Designing a nanobody against an acyl-CoA thioesterase

The target, an acyl-CoA thioesterase from Eubacteriales: MGGYRTMNSKKAADSHTVMSEIVLLSSTNGSGRLFGGQIMSWMDIAGAICAKRHCGCEVVTVSVDHLSFIKPAMPNDVVVLTADLESVGNTSMKIRITAEIEPLGAGGTNERMLTSEAYFTYVAIGPDGRKHTVPRLEK

The starting binder, a 114-residue nanobody: QVQLQESGGGLVQAGGSLRLSCAASGSSISDYAVGWYRQAPGKQREFVAISFGDLILYAGSVKGRFTISRDNAKNTVYLQMNSLEPEDTAVYYCNVQEGPGEYWGQGTQVTVSA

Modelled complex:
Amino acid sequence: MGGYRTMNSKKAADSHTVMSEIVLLSSTNGSGRLFGGQIMSWMDIAGAICAKRHCGCEVVTVSVDHLSFIKPAMPNDVVVLTADLESVGNTSMKIRITAEIEPLGAGGTNERMLTSEAYFTYVAIGPDGRKHTVPRLEK
Amino acid sequence: QVQLQESGGGLVQAGGSLRLSCAASGSSISDYAVGWYRQAPGKQREFVAISFGDLILYAGSVKGRFTISRDNAKNTVYLQMNSLEPEDTAVYYCNVQEGPGEYWGQGTQVTVSA
């Protein structure tokens, strides 16, 4: 009976995704703050990668919940996006995504500061364009 | 400096529709992320919808029923709410992410009766 846990299932760690971006001046407004829309786009990308790792197929973003903007990011900040699979439905994947600032500028500490958090829901899409079942989640 | 004023709230029966408006003044909002949040009494404020460029996202509870849109010439954001349910009862807030700050309106009450 050992090793029984393998069929059509994956662990959350198998799809854990970290994405790092540097805030470019072109991605900031005239006051030097990162546009909220840019960070949302990065979060969506990180979440899509996490979802693809779990399901092995194309995905579409269908909704987002609990989206918050906590602290602004500044030019030359490093923003670390972390995506973790929270739960699955039949064809859907709910992924927790955080964006954290690493203040690696002059004289700064390496303590990360949460700047945004949300749960994105993705649906797996098969080659025929229809919803595709996803592996079960082992926690 | 961006100032936001919501309007269009009110009392409506379940199954009905409302259109919320958020008029912005002080600065153009065309390049910024704009969104809607809501808060029912005794609950945390929750995300409803957001628009940034071509990216439009909705909370799962409202997708397919609510539509966010913009009129850049009027510097105004809209939330079209269809097929309203009693659970949609809340104060609705407009939010704009603008560089020196995050701006919120004062809110508009939406009440959906059974």

The site spans a helical stretch of the target around Met40 and Asp44, a strand from Thr61 to Asp65, nearby Phe120, and loops that include Leu34 to Gly37 and His66 to Phe69. Positions are counted straight along each chain, without antibody numbering.

Every structure here is computer-generated, and every binding effect is predicted from those structures rather than measured. Each trial changes the baseline, meaning the best design so far. The first baseline is the starting nanobody, which has no reliable placement on the target.

Trial 1. With tyrosine 32 to aspartate in CDR1 and leucine 55 to glutamine in CDR2, the binder is predicted to be a far stronger hit. It now takes up a defined position, with Asp32 brushing the target's Arg33 and Phe35, and Gln55 grazing the target's Asp44. Both changes put polar groups near charged residues, which may help, though such light contacts hardly explain so large a gain. The pair becomes the baseline.

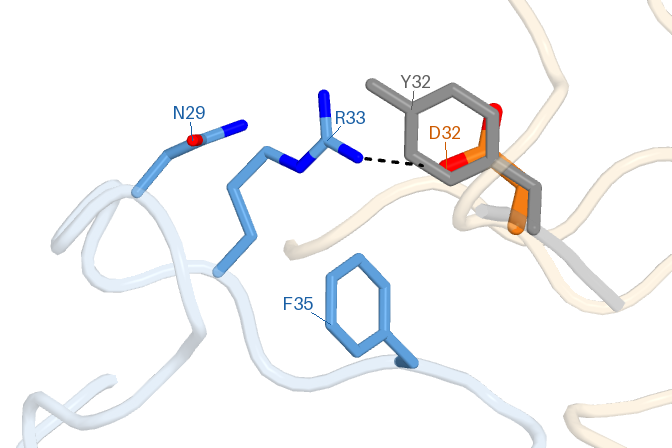
Tyrosine 32 to aspartate near the target's Asn29, Arg33 and Phe35, with the old side chain gray, the new one orange and target residues blue. Throughout, dashed lines are the polar contacts of just the one model drawn; a bond that most other predictions lack is treated as absent in the text.

Trial 2. Changing phenylalanine 52 to leucine and alanine 59 to glycine, both in CDR2, gives a variant expected to associate much less readily. In the baseline, Phe52 rests against the target's Gly37 and Met40, while Ala59 skims the strand from Ser63 to Asp65. The variant has no dependable placement. Leucine reshapes a contact and glycine loosens the backbone, so either could be responsible.

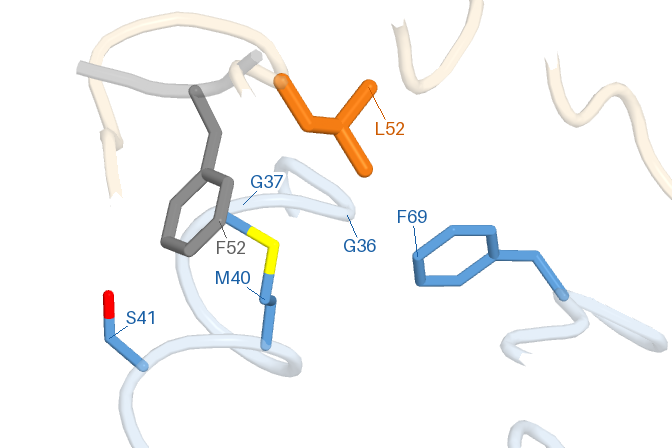
Phenylalanine 52 to leucine, with the target's Gly36, Gly37, Met40, Ser41 and Phe69.

Trial 3. Change aspartate 32 to serine and the nanobody ends up a weaker predicted binder. Ser32 just reaches the target's Leu34, where Asp32 lightly met Arg33 and Phe35. Neither makes much contact, so the aspartate's value may lie in holding a negative charge near the positive Arg33.

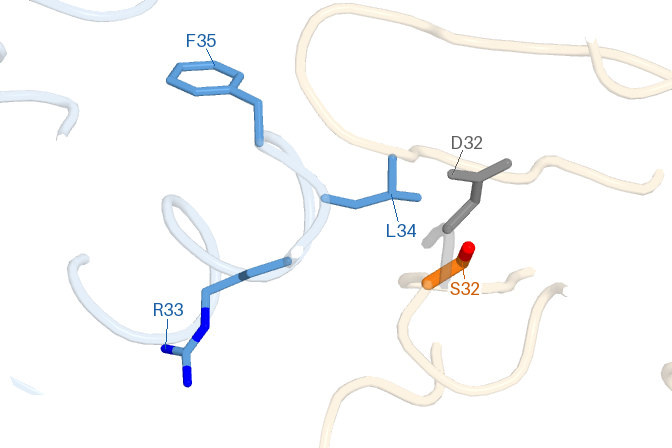
Aspartate 32 to serine, beside the target's Arg33, Leu34 and Phe35.

Trial 4. The computed effect of phenylalanine 52 to leucine with tyrosine 58 to tryptophan is a large reduction in binding. The binder no longer docks convincingly, leaving no clear counterpart to Phe52's packing or Tyr58's backbone hydrogen bond with the target's Val64. Tryptophan could in principle make that same bond. Suspicion falls on Leu52, shared with trial 2, but neither trial isolates it.

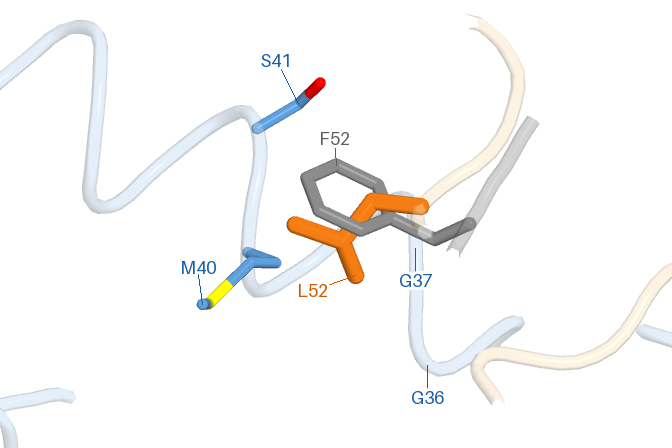
Phenylalanine 52 to leucine, near the target's Gly36, Gly37, Met40 and Ser41.

Trial 5. In the model, isoleucine 50 to glycine in CDR2 with glycine 99 to glutamate in CDR3 appears to compromise binding severely. The baseline's Ile50 sits against a hydrophobic cluster of the target's Met40, Leu67 and Phe69, and Gly99 bonds backbone to backbone with its Leu34. The variant cannot be placed reliably. Removing the side chain from that cluster is a plausible cause, though Glu99 may contribute.

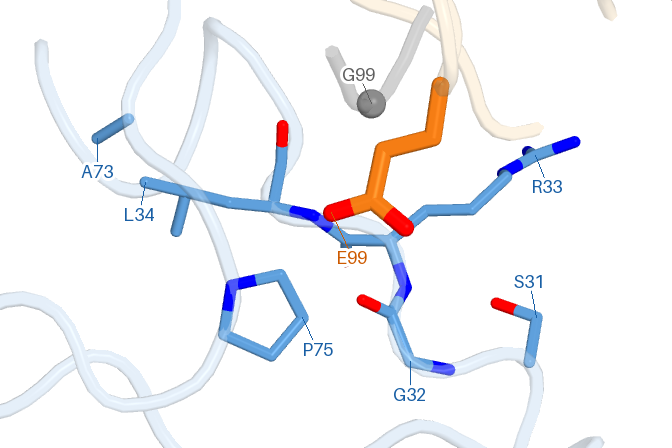
Glycine 99 to glutamate, overlaid on the earlier design's pose, with the target's Ser31 to Leu34, Ala73 and Pro75.

Trial 6. A binder with isoleucine 50 to leucine and phenylalanine 52 to tyrosine is a far weaker predicted hit, and lacks a settled position. Both changes look mild: one moves a branch and the other adds a hydroxyl. But both original residues lean on the target's Met40, so this patch may be sensitive to small differences in shape.

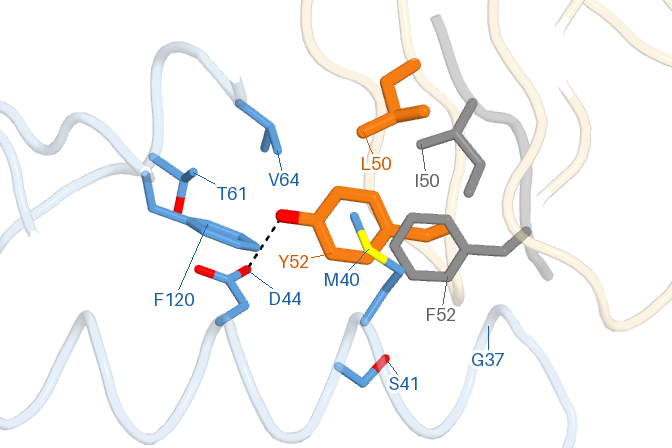
Isoleucine 50 to leucine and phenylalanine 52 to tyrosine, among target residues including Gly37, Met40, Val64 and Phe120.

Trial 7. The variant with alanine 33 to proline in CDR1 and phenylalanine 52 to tyrosine is expected to associate far less readily. Ala33 and Phe52 normally lie against the target's Gly36 and Gly37, respectively, and the variant finds no clear fit. Glycines let a partner come very close, so added bulk at either position may be hard to accommodate. Proline also constrains the backbone.

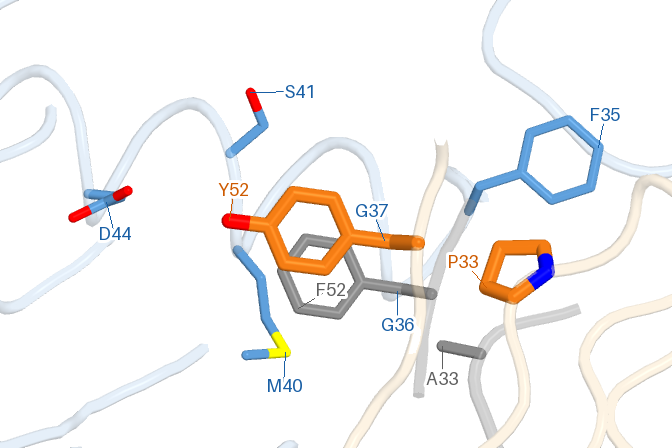
Alanine 33 to proline and phenylalanine 52 to tyrosine, by the target's Phe35 to Gly37, Met40, Ser41 and Asp44.

Trial 8. Make aspartate 31 to glycine in CDR1 together with phenylalanine 52 to aspartate, and the result is a much weaker modelled binder. No trustworthy complex emerges. Asp31 had only glancing contact with the target's Arg33 and Phe35, whereas position 52 presses on Gly37 and Met40. Putting a charge against that uncharged surface seems the likelier problem, although the two changes are not separated here.

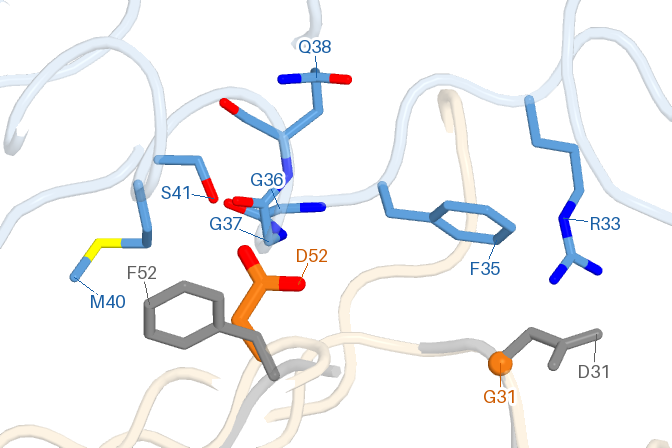
Aspartate 31 to glycine and phenylalanine 52 to aspartate, overlaid on the earlier pose, with target residues including Arg33, Phe35, Gly37 and Met40.

Trial 9. The predicted effect of tyrosine 58 to arginine with glycine 99 to serine is a reduction in binding. The binder shifts, and the backbone bonds from these positions to the target's Val64 and Leu34 disappear. Instead, Arg58 grazes Val62 and Ser99 hydrogen-bonds to the backbone of Lys71. The binder's Phe47 also leaves the target's Leu67, and its Lys63 loses both packing and a hydrogen bond at Val62. The new bond apparently cannot repay those losses.

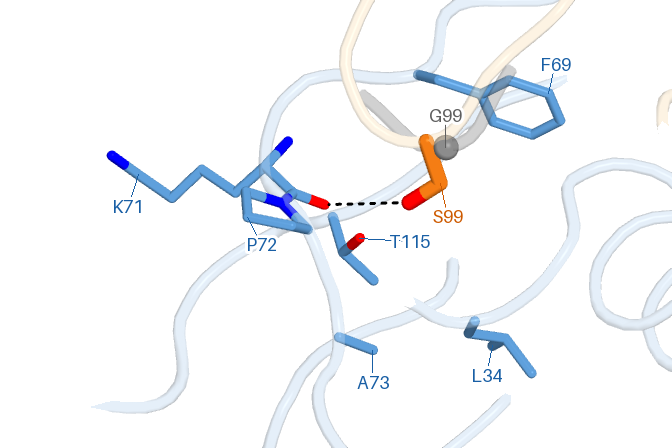
Glycine 99 to serine, with the old binder overlaid on the new pose, near target residues including Leu34, Phe69, Lys71 and Pro72.

Trial 10. By the calculations, leucine 57 to phenylalanine in CDR2 with glycine 99 to arginine appears to boost binding. Leu57 lay against the target's Thr61, Val64 and Phe120. The broader ring keeps the first two and trades Phe120 for Met40 and Asp44, spanning strand and helix. Arg99 gives up the backbone bond to the target's Leu34 but hydrogen-bonds to Ser31 and lies along Arg33, despite their like charges. The binder's Gln55 also gains a hydrogen bond to the target's Ser41. Both changes enter the baseline.

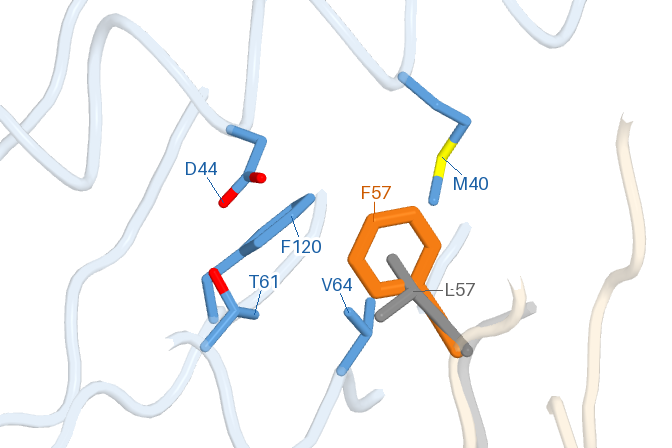
Leucine 57 to phenylalanine, among the target's Met40, Asp44, Thr61, Val64 and Phe120.

Trial 11. With phenylalanine 52 to aspartate alone, the binder is a far weaker predicted hit. In this baseline the ring rests on the target's Phe35 and Gly37, and with aspartate the placement becomes unreliable. This time the substitution itself is responsible. A likely reason is the cost of stripping water from a carboxylate with no positive partner to meet it.

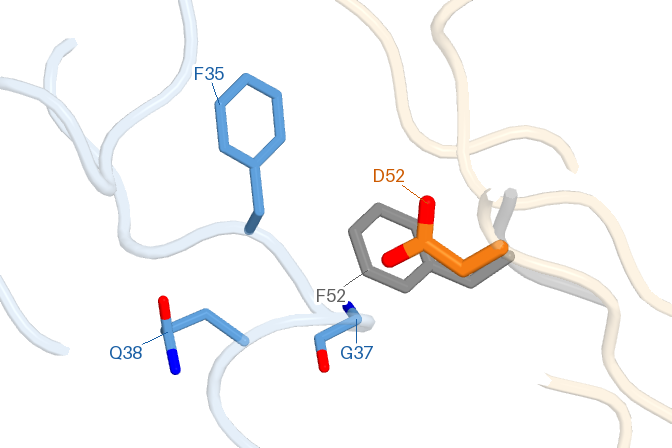
Phenylalanine 52 to aspartate, beside the target's Phe35, Gly37 and Gln38.

Trial 12. Phenylalanine 57 to asparagine with alanine 59 to tyrosine yields a variant computed to associate much less readily, with no well-defined docking. A small amide probably cannot replace the ring's coverage of the target's Met40, Asp44, Thr61 and Val64. Ala59, meanwhile, now makes a backbone hydrogen bond with Val64, and tyrosine may crowd that close approach.

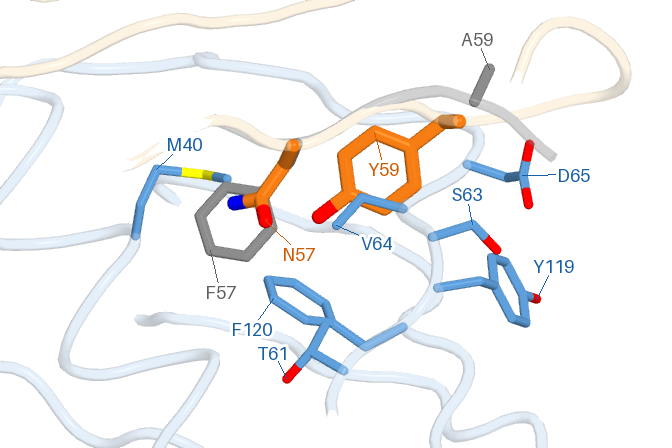
Phenylalanine 57 to asparagine and alanine 59 to tyrosine, overlaid on the earlier pose, with target residues including Met40, Thr61, Val64 and Phe120.

Trial 13. Change alanine 33 to isoleucine and the nanobody ends up a much weaker predicted binder. Alanine's methyl group sits against the target's Gly36, while the isoleucine variant has no credible position. Together with the proline variant, this suggests there is room for only a small side chain.

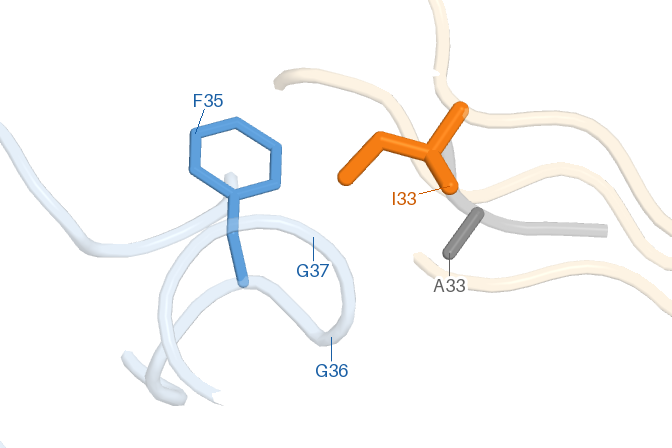
Alanine 33 to isoleucine, facing the target's Phe35, Gly36 and Gly37.

Trial 14. The modelled effect of aspartate 32 to alanine with tyrosine 58 to arginine is a reduction in binding. Ala32 loses the aspartate's faint touch on the target's Phe35, while Arg58 keeps the backbone bond to Val64. The binder's Phe52, Phe57 and Gln97 gain contacts with the target's Gln38, Phe120 and Gly36, respectively. However, its Ile50 slips off Leu67 and its Lys63 loses the bond to Val62. This mixed exchange offers no clear explanation, though losing Asp32 echoes trial 3.

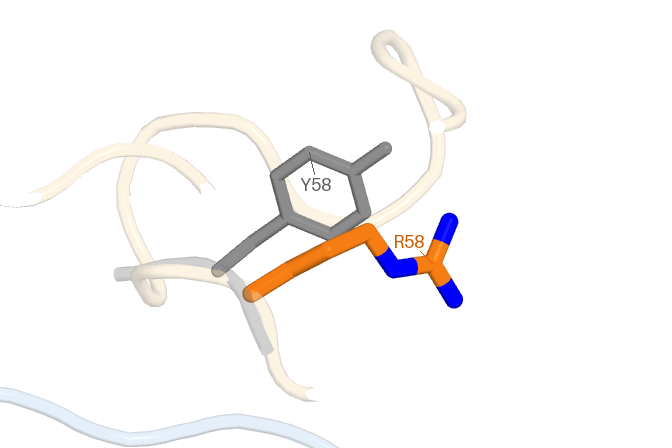
Tyrosine 58 to arginine, with no target residue close enough to be drawn.

Trial 15. In the predictions, arginine 99 to leucine appears to be neutral. Leucine drops the hydrogen bond to the target's Ser31 and only skims Arg33, but it also removes the repulsion between two arginines. These effects may cancel. That hints that Phe57 mattered more in trial 10, without proving it. The baseline keeps Arg99.

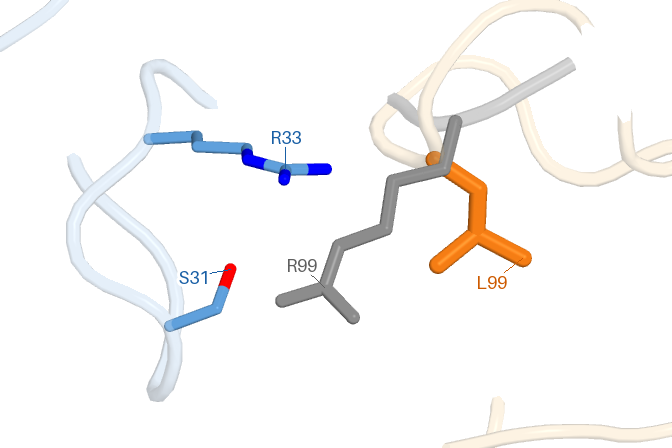
Arginine 99 to leucine, near the target's Ser31 and Arg33.

Trial 16. A binder with glutamine 55 to phenylalanine and, in CDR3, glutamate 98 to serine is a far weaker computed hit. It cannot be positioned with any certainty. Phenylalanine's ring cannot make Gln55's hydrogen bond to the target's Ser41, and serine may be too short to copy Glu98's contact with the target's Asn29. Either loss could matter.

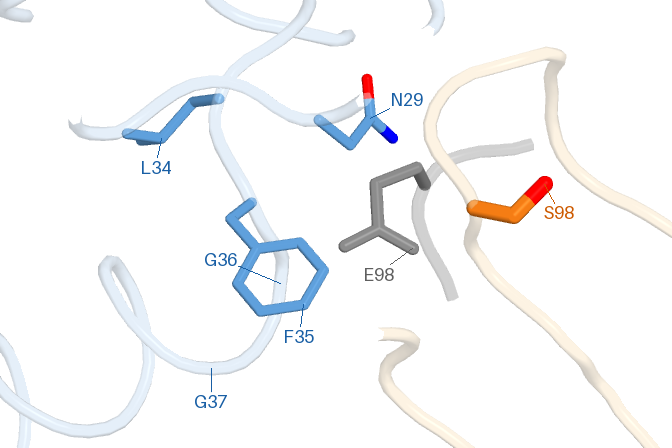
Glutamate 98 to serine, overlaid on the earlier pose, with the target's Asn29 and Leu34 to Gly37.

Trial 17. The variant with aspartate 32 to lysine and arginine 99 to lysine is predicted to associate less readily. Lys32 makes no lasting contact, and Lys99 merely brushes the target's Asn29, giving up Ser31 and Arg33. The binder's Phe57 gains the target's Phe120, but its Ala33 leaves Gly36. Since position 99 tolerates leucine, the charge reversal at 32 is the more likely cause, though unproven.

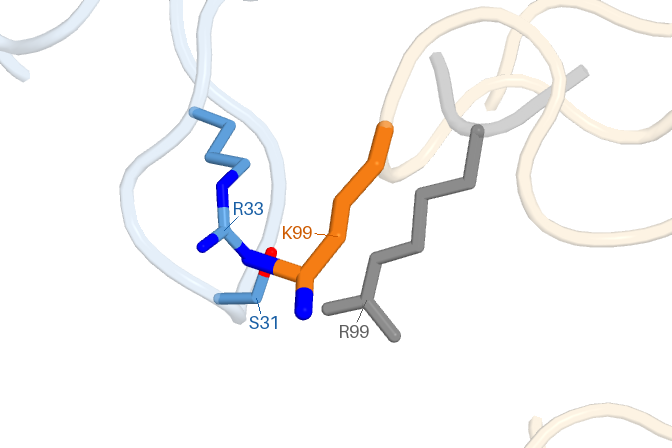
Arginine 99 to lysine, near the target's Ser31 and Arg33.

Trial 18. Change phenylalanine 52 to asparagine and the nanobody ends up a stronger predicted binder. The ring lay on the target's Phe35 and Gly37. Asn52 instead hydrogen-bonds to the backbone of Gly37 and nestles against both Gly37 and Met40. The binder's Gln55 now also packs against the target's Ser41, and its Phe57 reaches Phe120. Asparagine is about the size of aspartate but is neutral and can donate hydrogen bonds, which may explain their opposite outcomes. This change is kept.

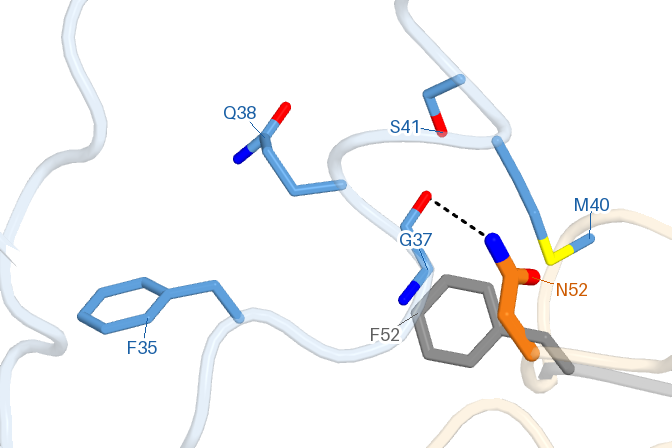
Phenylalanine 52 to asparagine, with the target's Phe35, Gly37, Gln38, Met40 and Ser41.

The best design overall comes from trial 18 and carries Asp32, Asn52, Gln55, Phe57 and Arg99. It has a confidently modelled interface and is predicted to bind far better than the starting nanobody.

Its sequence: QVQLQESGGGLVQAGGSLRLSCAASGSSISDDAVGWYRQAPGKQREFVAISNGDQIFYAGSVKGRFTISRDNAKNTVYLQMNSLEPEDTAVYYCNVQERPGEYWGQGTQVTVSA

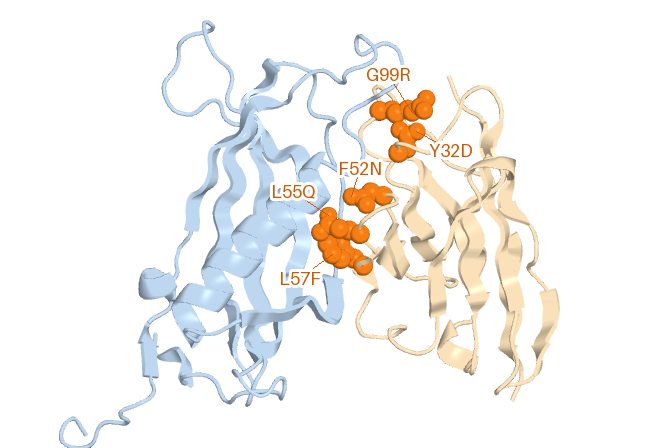
The whole final complex, with the target pale blue, the binder pale orange and the side chains that differ from the start as orange spheres.

The predictions favor an interface built around CDR2, with hydrophobic side chains at its centre. The binder's Ile50 covers the target's Met40, Leu67 and Phe69, and Phe57 spans Met40, Asp44, Thr61, Val64 and Phe120. Framework Phe47 adds packing on Val64 and Leu67, and Gln97 in CDR3 rests on Phe69.

Hydrogen bonds surround that centre. The backbone of binder residues 58 to 60 engages the target's Val64 and Asp65, and the binder's Tyr37 bonds to the backbone of Leu67. Neutral amides suit positions 52 and 55, where they meet the target's Gly37 and Ser41. Opposite Gly36, which Glu98 also touches, position 33 favors a small alanine. Aspartate is preferred at 32 despite its scant contact, while 99 accepts arginine or leucine about equally.

The clearest things to avoid are a bulky side chain at 33, a negative charge at 52 and loss of the aspartate at 32. Leucine or tyrosine at 52, arginine at 58, and removal of the hydrophobic residues at 50 and 57 also go with weaker predicted binding, though each was tried only alongside another change.